# Nanobody mutations against a ParE-like toxin domain

The target is a ParE-like toxin domain-containing protein, possibly just one domain of it. Its site combines a helical face, where arginines mix with nonpolar residues, with a nearby strand and loops.

Target sequence: MSQRSQTLTEGLVAPVNVPEPYRRKAVRQLTLFRCGKNNFTRITANGADYLKIDIGLFWRLLSKNSGKDWELMTHERYSKAIWK

Starting nanobody (VHH) sequence: QWQLVESGGGLVQAGGSLRLSCTASGFTFSIYLMGWYRQTAGNEREWVAFIDPDGDLTYADSVKGRFTISRDNAKNTVYLQMNSLKPEDTAVYYCAAIYSGYAIFQRYWGQGTPVTVSS

Predicted structure:
Amino acid sequence: MSQRSQTLTEGLVAPVNVPEPYRRKAVRQLTLFRCGKNNFTRITANGADYLKIDIGLFWRLLSKNSGKDWELMTHERYSKAIWK
Amino acid sequence: QWQLVESGGGLVQAGGSLRLSCTASGFTFSIYLMGWYRQTAGNEREWVAFIDPDGDLTYADSVKGRFTISRDNAKNTVYLQMNSLKPEDTAVYYCAAIYSGYAIFQRYWGQGTPVTVSS
């Protein structure tokens, strides 16, 4: 059974069980990214360039399409996604 | 119709101070991330400082410790206090209002207020 997801803002999806402080931080960091802040890291993975934004120690924003769409996930799930 | 009106720009000697203000109307100010950008001739606008609806602050490295952003939701106004000004701070300063909600990203710009810092 796949984990249920929700849209937090345009272009940002997250699991429905993300604690509220981390949902709020994710929306803020994506907003700052769109405003021009270099708050991301480029990651070369799976033959492609991805973007990552850290949300505290245990959450990550990942974009697989140059910052157009983002997914909030645990650091563990992020690590698995970039190792493929 | 929305509006952002900057004021407080001018000519100041290096080491001096200026306070910029930006008054908003035509939208719900309290839910917007407010910010300041600046632009020199021939360059893209660069962000300077942001303050979110909850009061969280973000500063560009080049202005940390010298500039302070603040907001007054009752007056629909955001401020930029600029201290210890340097000639490299010379630019046109723009107020910006940014909202990111479900299916909506909005960025509004003011008309700009010029700041000149003489050596």
């Amino acid at each position: 059974m796949s984990q249920r997801s929700q849209t937090l803002t345009e272009g940002l999806v997250a699991p429905v069980n993300v604690p509220e402080p981390y949902r709020r931080k994710a929306v803020r960091q994506l907003t700052l990214f769109r405003c021009g802040k270099n708050n991301f890291t480029r990651i070369t993975a799976n033959g492609a360039d991805y973007l990552k934004i850290d949300i505290g120690l245990f959450w990550r924003l990942l974009s697989k399409n140059s910052g157009k769409d983002w997914e909030l996930m645990t650091h563990e799930r992020y690590s698995k996604a970039i190792w493929k | 119709q929305w509006q952002l009106v900057e004021s407080g720009g001018g000519l100041v000697q290096a080491g001096g101070s200026l306070r910029l203000s930006c008054t908003a109307s035509g939208f719900t100010f309290s839910i917007y991330l407010m910010g300041w950008y600046r632009q020199t001739a021939g360059n893209e606008r660069e962000w300077v400082a942001f303050i979110d609806p909850d009061g969280d602050l973000t500063y560009a490295d080049s202005v940390k410790g010298r500039f302070t952003i603040s907001r007054d939701n009752a007056k629909n106004t955001v401020y930029l206090q600029m201290n210890s000004l340097k000639p490299e701070d010379t630019a046109v300063y723009y107020c910006a209002a940014i909202y990111s909600g479900y299916a909506i990203f909005q960025r509004y710009w003011g008309q700009g207020t010029p700041v000149t810092v003489s050596s």

Numbering runs sequentially along each chain, without an antibody scheme. The target's helical face spans Glu20 to Cys35, followed by Gly36 and Lys37 in a loop. Its strand carries Leu8 and Thr9, with Glu10 just beyond.

All structures and outcomes here are computed predictions, untested by experiment. Every mutation is in the binder, within the loops called CDR1, CDR2 and CDR3. Each mutant is made from and compared with the baseline, the best design so far.

## 1. Ile98Leu and Ser100Leu

Problem: In CDR3, Ile98 rests on target Cys35 and Ser100 on target Thr31. What does leucine at both positions do?

Solution: Predicted affinity decreases sharply, and no reliable binding pose emerges. Leucine's branching may fit poorly against the helix, but neither mutation can be blamed alone. The start remains the baseline.

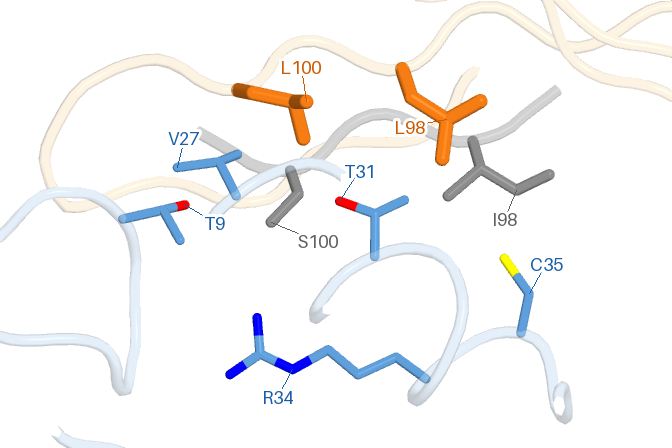
Ile98Leu and Ser100Leu near target Thr31 and Cys35, with old side chains gray, new ones orange and target residues blue. Dashes in these pictures mark polar contacts in a single prediction; a bond that most other predictions lack is treated as absent in the text.

## 2. Phe50Pro, Ser100Gly and Phe105Asp

Problem: Phe50 in CDR2 covers target Leu32 and Cys35, and Ser100 meets target Thr31. Phe105 in CDR3 lies against target Arg34, its backbone hydrogen-bonded to Glu10. How do proline, glycine and aspartate compare?

Solution: The mutant is far inferior by the score and is dropped. Its placement is uncertain, but losing two aromatic rings plausibly removes much of the nonpolar contact.

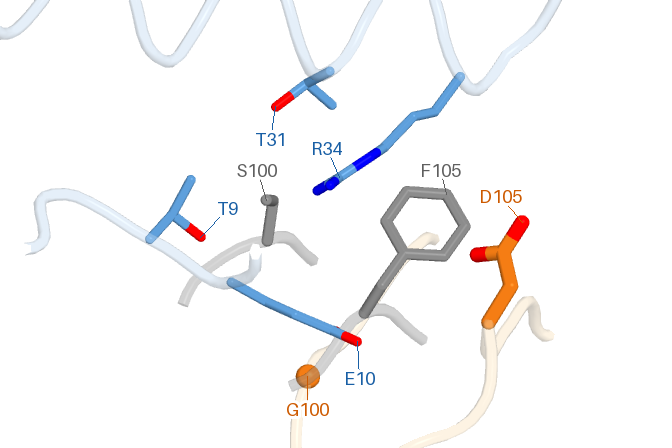
Ser100Gly and Phe105Asp overlaid on the baseline's pose, with target Glu10, Thr31 and Arg34.

## 3. Asp56Glu and Ser100Ile

Problem: Asp56 in CDR2 leans on target Arg28 and hydrogen-bonds to it through the binder's backbone. Ser100 touches target Thr31. What follows from a longer acid and a branched hydrocarbon?

Solution: Computed binding goes up, and this mutant becomes the baseline. Glu56 forms a salt bridge with target Arg28, while Ile100 contacts both Arg28 and Thr31. Binder Tyr102 also gains packing against target Arg23 and Val27. Fuller coverage of the helix may explain the gain, though the two mutations' shares are unknown.

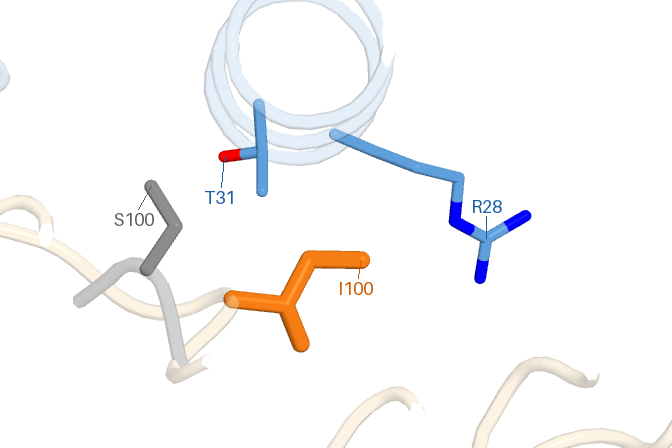
Ser100Ile beside target Arg28 and Thr31, with the earlier binder overlaid on the mutant's pose.

## 4. Glu56Asp, Thr58Glu and Tyr102Arg

Problem: Glu56 pairs with target Arg28, and Thr58 in CDR2 touches target Lys37. Tyr102 in CDR3 nestles against target Leu8, Arg23 and Val27, hydrogen-bonding to Glu20 and the Arg24 backbone. What do aspartate, glutamate and arginine do here?

Solution: Computed binding goes down steeply, leaving no dependable pose, and the baseline stands. An arginine near target Arg23 and Arg24 could be repelled, although the other mutations may contribute.

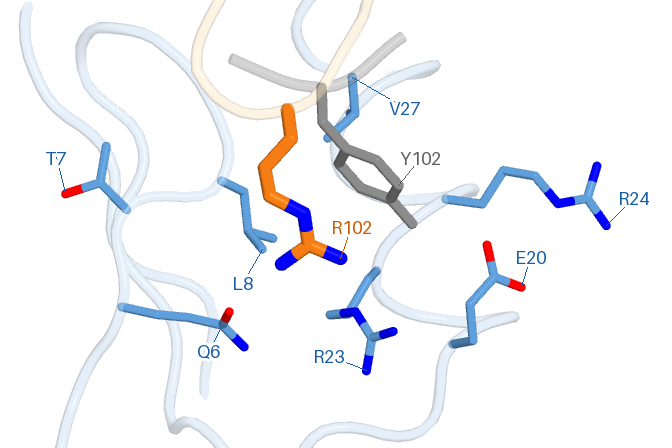
Tyr102Arg overlaid on the baseline's pose, among target Leu8, Glu20, Arg23, Arg24 and Val27.

## 5. Tyr102Phe

Problem: Tyr102 combines ring packing with hydrogen bonds to target Glu20 and the Arg24 backbone. What happens without its hydroxyl?

Solution: Predicted affinity is about unchanged, and the baseline keeps tyrosine. Phe102 loses the hydrogen bonds but sits against target Leu8, Arg23, Arg24 and Val27, suggesting that the ring supplies most of this position's value.

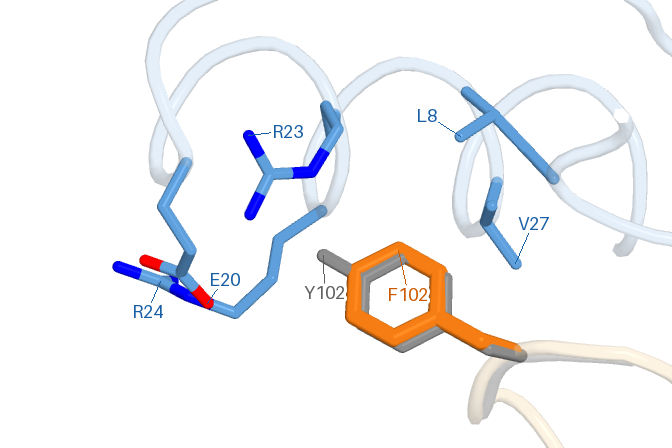
Tyr102Phe among target Leu8, Glu20, Arg23, Arg24 and Val27.

## 6. Phe50Tyr and Phe105Gln

Problem: Phe50 contacts target Leu32 and Cys35, while Phe105 now covers target Thr31, Arg34 and Cys35. How do more polar side chains fare?

Solution: By the score this pair is far inferior, and it is set aside. No trustworthy pose shows why, but burying a hydroxyl or amide without a partner could be costly.

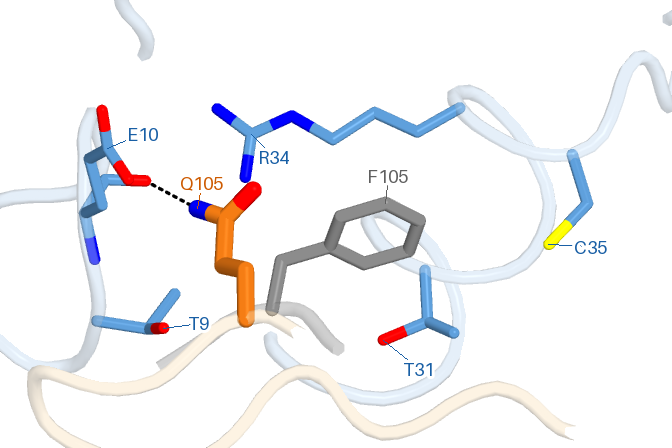
Phe105Gln near target Thr31, Arg34 and Cys35.

## 7. Gly101Tyr

Problem: Gly101 in CDR3 only grazes target Val27. What does adding a large ring do?

Solution: Predicted affinity decreases greatly, so glycine stays. The binder cannot be placed with confidence. The loop may need glycine's flexibility, or simply lack room for a ring.

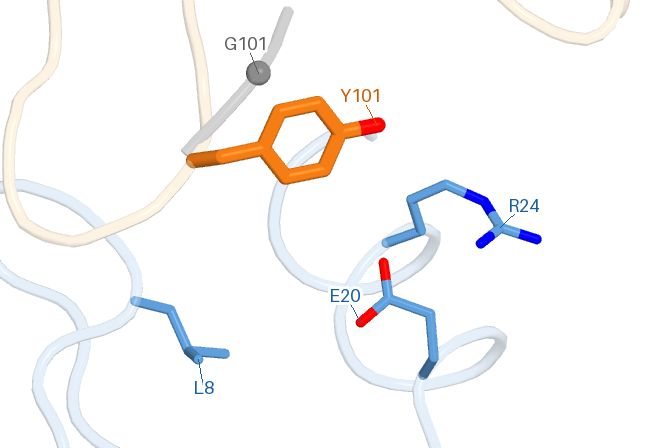
Gly101Tyr with target Leu8, Glu20 and Arg24.

## 8. Leu33Phe

Problem: Leu33 in CDR1 lightly brushes target Thr31 and Leu32. How does the larger phenylalanine compare?

Solution: Computed binding goes far down, and the mutation is discarded. With no settled pose, one can only infer that a rigid, wide ring crowds this spot.

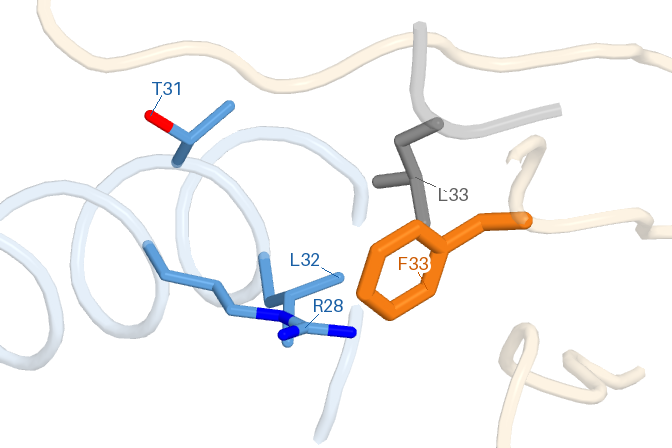
Leu33Phe near target Arg28, Thr31 and Leu32.

## 9. Asp52Ser

Problem: Asp52 in CDR2 lies against target Arg28 and forms a salt bridge with it. What is the effect of serine?

Solution: The mutant is inferior by the score, so aspartate remains. Ser52 hydrogen-bonds to target Arg28 but loses both the packing and the salt bridge. It may be too small to offer enough in exchange.

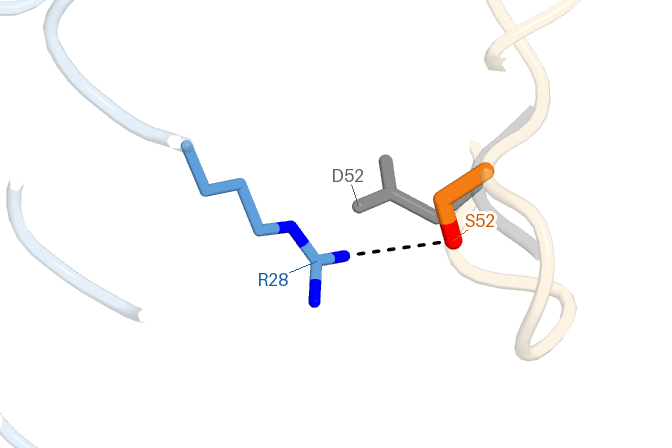
Asp52Ser beside target Arg28.

## 10. Ile98Tyr

Problem: Ile98 sits on target Cys35. What happens when tyrosine takes its place?

Solution: Predicted affinity decreases markedly, no credible pose is found, and isoleucine stays. Binder Phe50 and Phe105 already surround that cysteine, so another ring probably lacks space.

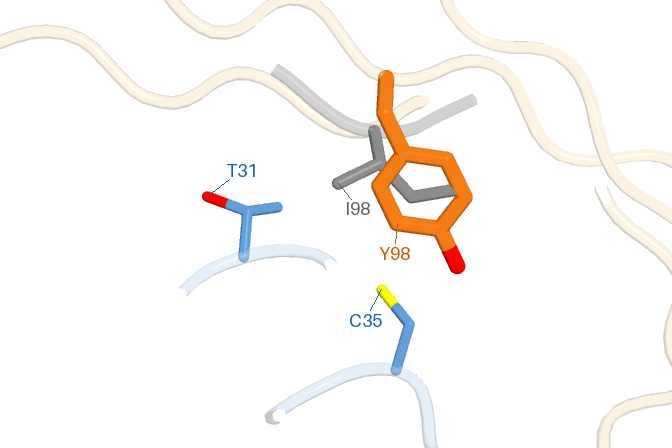
Ile98Tyr near target Thr31 and Cys35.

## 11. Asp52Leu

Problem: Leucine resembles aspartate in shape but is nonpolar. What happens when it replaces Asp52, a salt-bridge partner of target Arg28?

Solution: Computed binding holds roughly level, and the baseline is unchanged. Leu52 makes only glancing contact with target Arg28 and Leu32, while binder Thr58 gains a hydrogen bond to target Lys37. Taken with the serine result, this suggests that filling the space, or the new bond, can offset the lost charge.

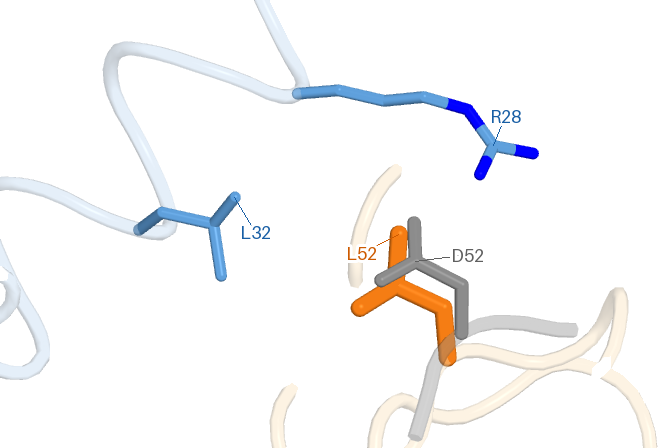
Asp52Leu beside target Arg28 and Leu32.

## 12. Glu56Trp, Ile98Phe and Tyr102Gln

Problem: Glu56 pairs with target Arg28, Ile98 meets target Cys35, and Tyr102 spans target Leu8 and the helix. What comes of adding two aromatic side chains and removing another?

Solution: The result is far inferior by the score, lacks a reliable pose and is not kept. Crowding at position 98 would agree with Ile98Tyr, though either other mutation could also hurt.

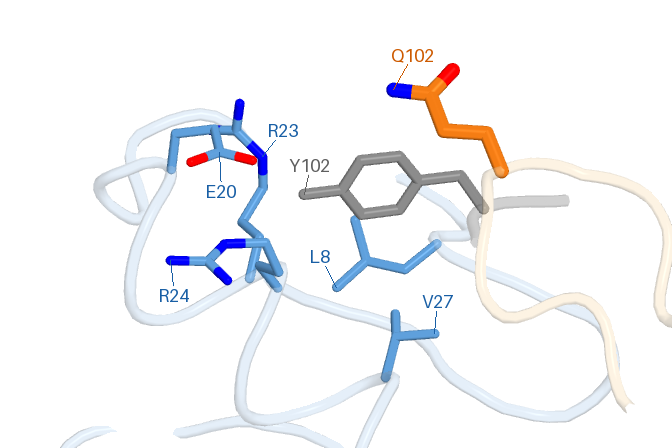
Tyr102Gln overlaid on the baseline's pose, with target Leu8, Glu20, Arg23 and Val27.

## 13. Ala103Arg and Phe105His

Problem: Ala103 in CDR3 bonds backbone to backbone with target Leu8 and Glu10. Phe105 rests on target Thr31, Arg34 and Cys35. How do arginine and histidine perform?

Solution: Computed binding goes down heavily, and both are dropped. The pose is unresolved. Arginine's bulk might disrupt the backbone pairing, or histidine might be too polar for its patch.

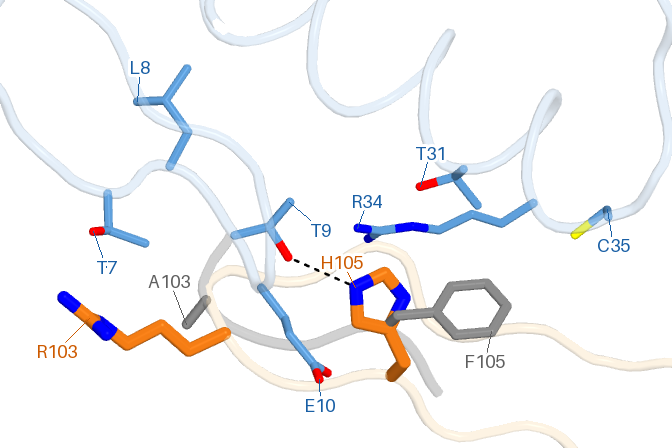
Ala103Arg and Phe105His with target Leu8, Glu10, Thr31, Arg34 and Cys35.

## 14. Thr58Val, Gly101Leu and Ile104Pro

Problem: Thr58 contacts target Lys37, Gly101 skims target Val27, and the backbone of Ile104 in CDR3 hydrogen-bonds to target Thr9. What do valine, leucine and proline bring?

Solution: A large decrease in predicted affinity leaves the baseline in place. No convincing pose separates the causes, but replacing Gly101 is already suspect, and proline's constrained backbone could distort the loop beside the strand.

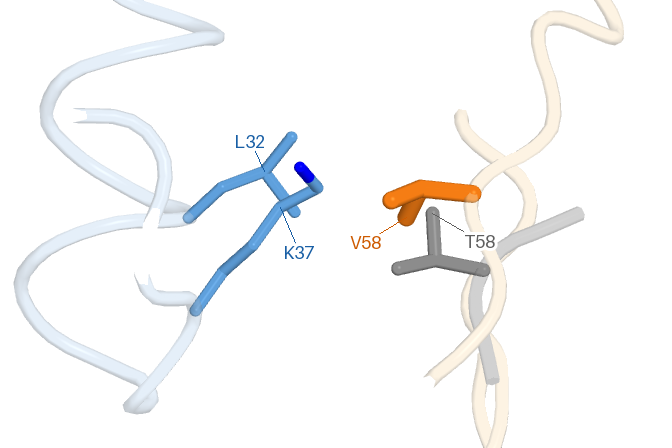
Thr58Val near target Leu32 and Lys37.

## 15. Ile104Ala

Problem: Ile104 engages target Thr9 through a backbone hydrogen bond. What does trimming its side chain do?

Solution: Predicted affinity increases, and Ala104 joins the baseline. It only brushes target Thr9 and Glu10, but the backbones of binder Tyr102 and Ala103 gain hydrogen bonds to Thr9. Meanwhile, target Leu8 loses its packing with Tyr102 and its backbone bond with Ala103. The smaller residue may let the loop settle more comfortably along the strand.

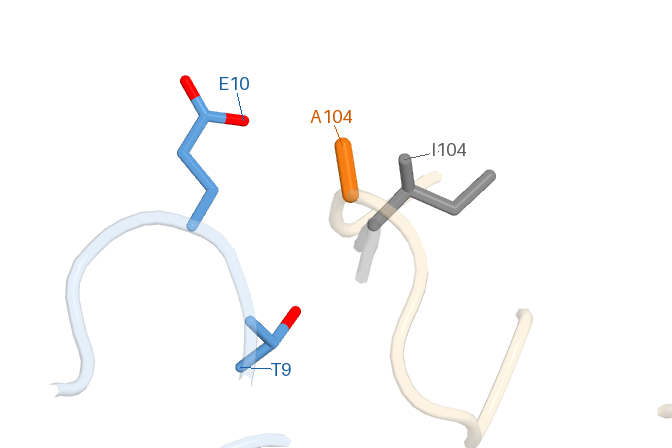
Ile104Ala beside target Thr9 and Glu10.

## 16. Leu33Met

Problem: Leu33 now just reaches target Thr31, Leu32 and Cys35. How does unbranched methionine compare?

Solution: This mutant is superior by the score and becomes the baseline. Met33 packs against target Leu32, and target Arg28 gains packing from binder Asp52 and a hydrogen bond from Thr58. Binder Tyr102 returns to target Leu8, giving up its backbone bond to Thr9. A flexible chain probably reaches the helix where phenylalanine cannot fit.

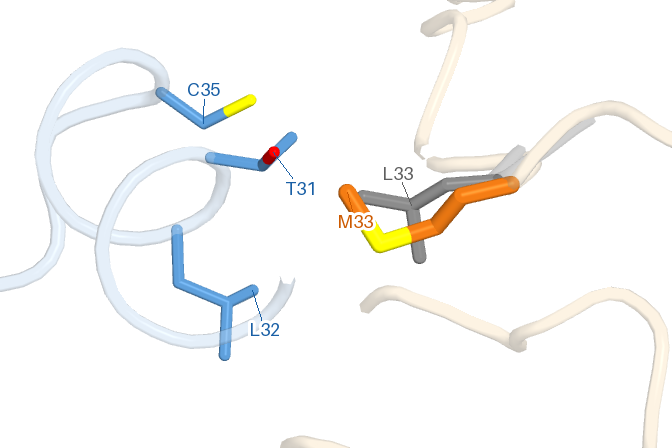
Leu33Met near target Thr31, Leu32 and Cys35.

## 17. Glu56Arg, Ile98Val and Ala103Gly

Problem: Glu56 lies along target Arg28 in a salt bridge, Ile98 touches target Cys35, and the Ala103 backbone bonds to target Thr9. What follows from reversing a charge and shortening two side chains?

Solution: Computed binding goes up, and all three mutations are kept. Gly103 retains the bond to target Thr9 and pairs with the backbones of Leu8 and Glu10, while binder Ala104 gains a backbone bond to Thr9. Val98 still meets target Cys35. Arg56 rests against target Arg28 despite their like charges, and binder Asp52 loses its packing there. Better strand pairing may outweigh the repulsion, but no mutation is tested alone.

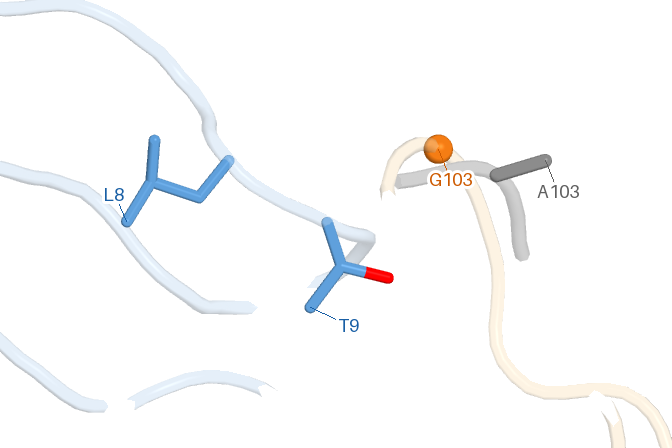
Ala103Gly beside target Leu8 and Thr9.

## What this target wants from a binder

Mutant 17 is the best design overall, with predicted affinity far above the start's. Relative to the start, it carries Leu33Met, Asp56Arg, Ile98Val, Ser100Ile, Ala103Gly and Ile104Ala.

Final sequence: QWQLVESGGGLVQAGGSLRLSCTASGFTFSIYMMGWYRQTAGNEREWVAFIDPDGRLTYADSVKGRFTISRDNAKNTVYLQMNSLKPEDTAVYYCAAVYIGYGAFQRYWGQGTPVTVSS

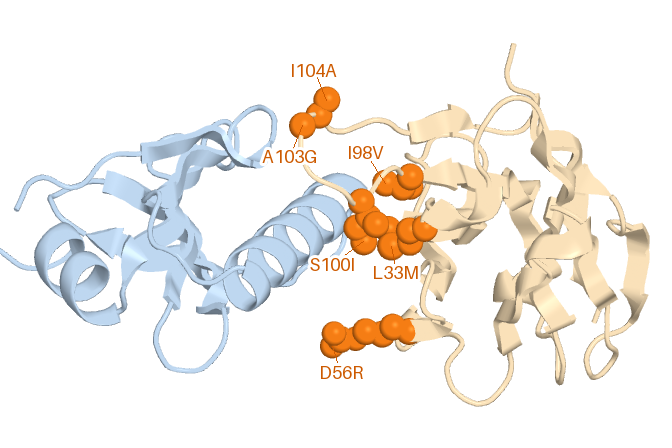
The whole final complex, with the target pale blue, the binder pale orange and side chains that differ from the start as orange spheres.

The predictions favor a closely fitted nonpolar cover over target Thr31, Leu32 and Cys35: flexible Met33, aromatic Phe50 and Phe105, isoleucine at 100, and valine or isoleucine at 98. The binder's framework adds Tyr37 and Trp47, which hydrogen-bond to the backbones of target Cys35 and Gly36, respectively.

In CDR3, they also favor glycine at 101, a tyrosine or phenylalanine ring at 102 against target Leu8, Arg23 and Val27, and small residues at 103 and 104 whose backbones bond to the strand. Around target Arg28, contact appears to matter more than opposite charge. Binder position 52 accepts aspartate or leucine, position 56 carries glutamate or arginine in improved designs, and Thr58 adds a hydrogen bond.

The predictions disfavor rings at 33, 98 and 101, and serine at 52. Proline at 50 or 104, polar replacements for Phe50 or Phe105, and loss of the ring at 102 also look risky, though that evidence comes only from combined mutations.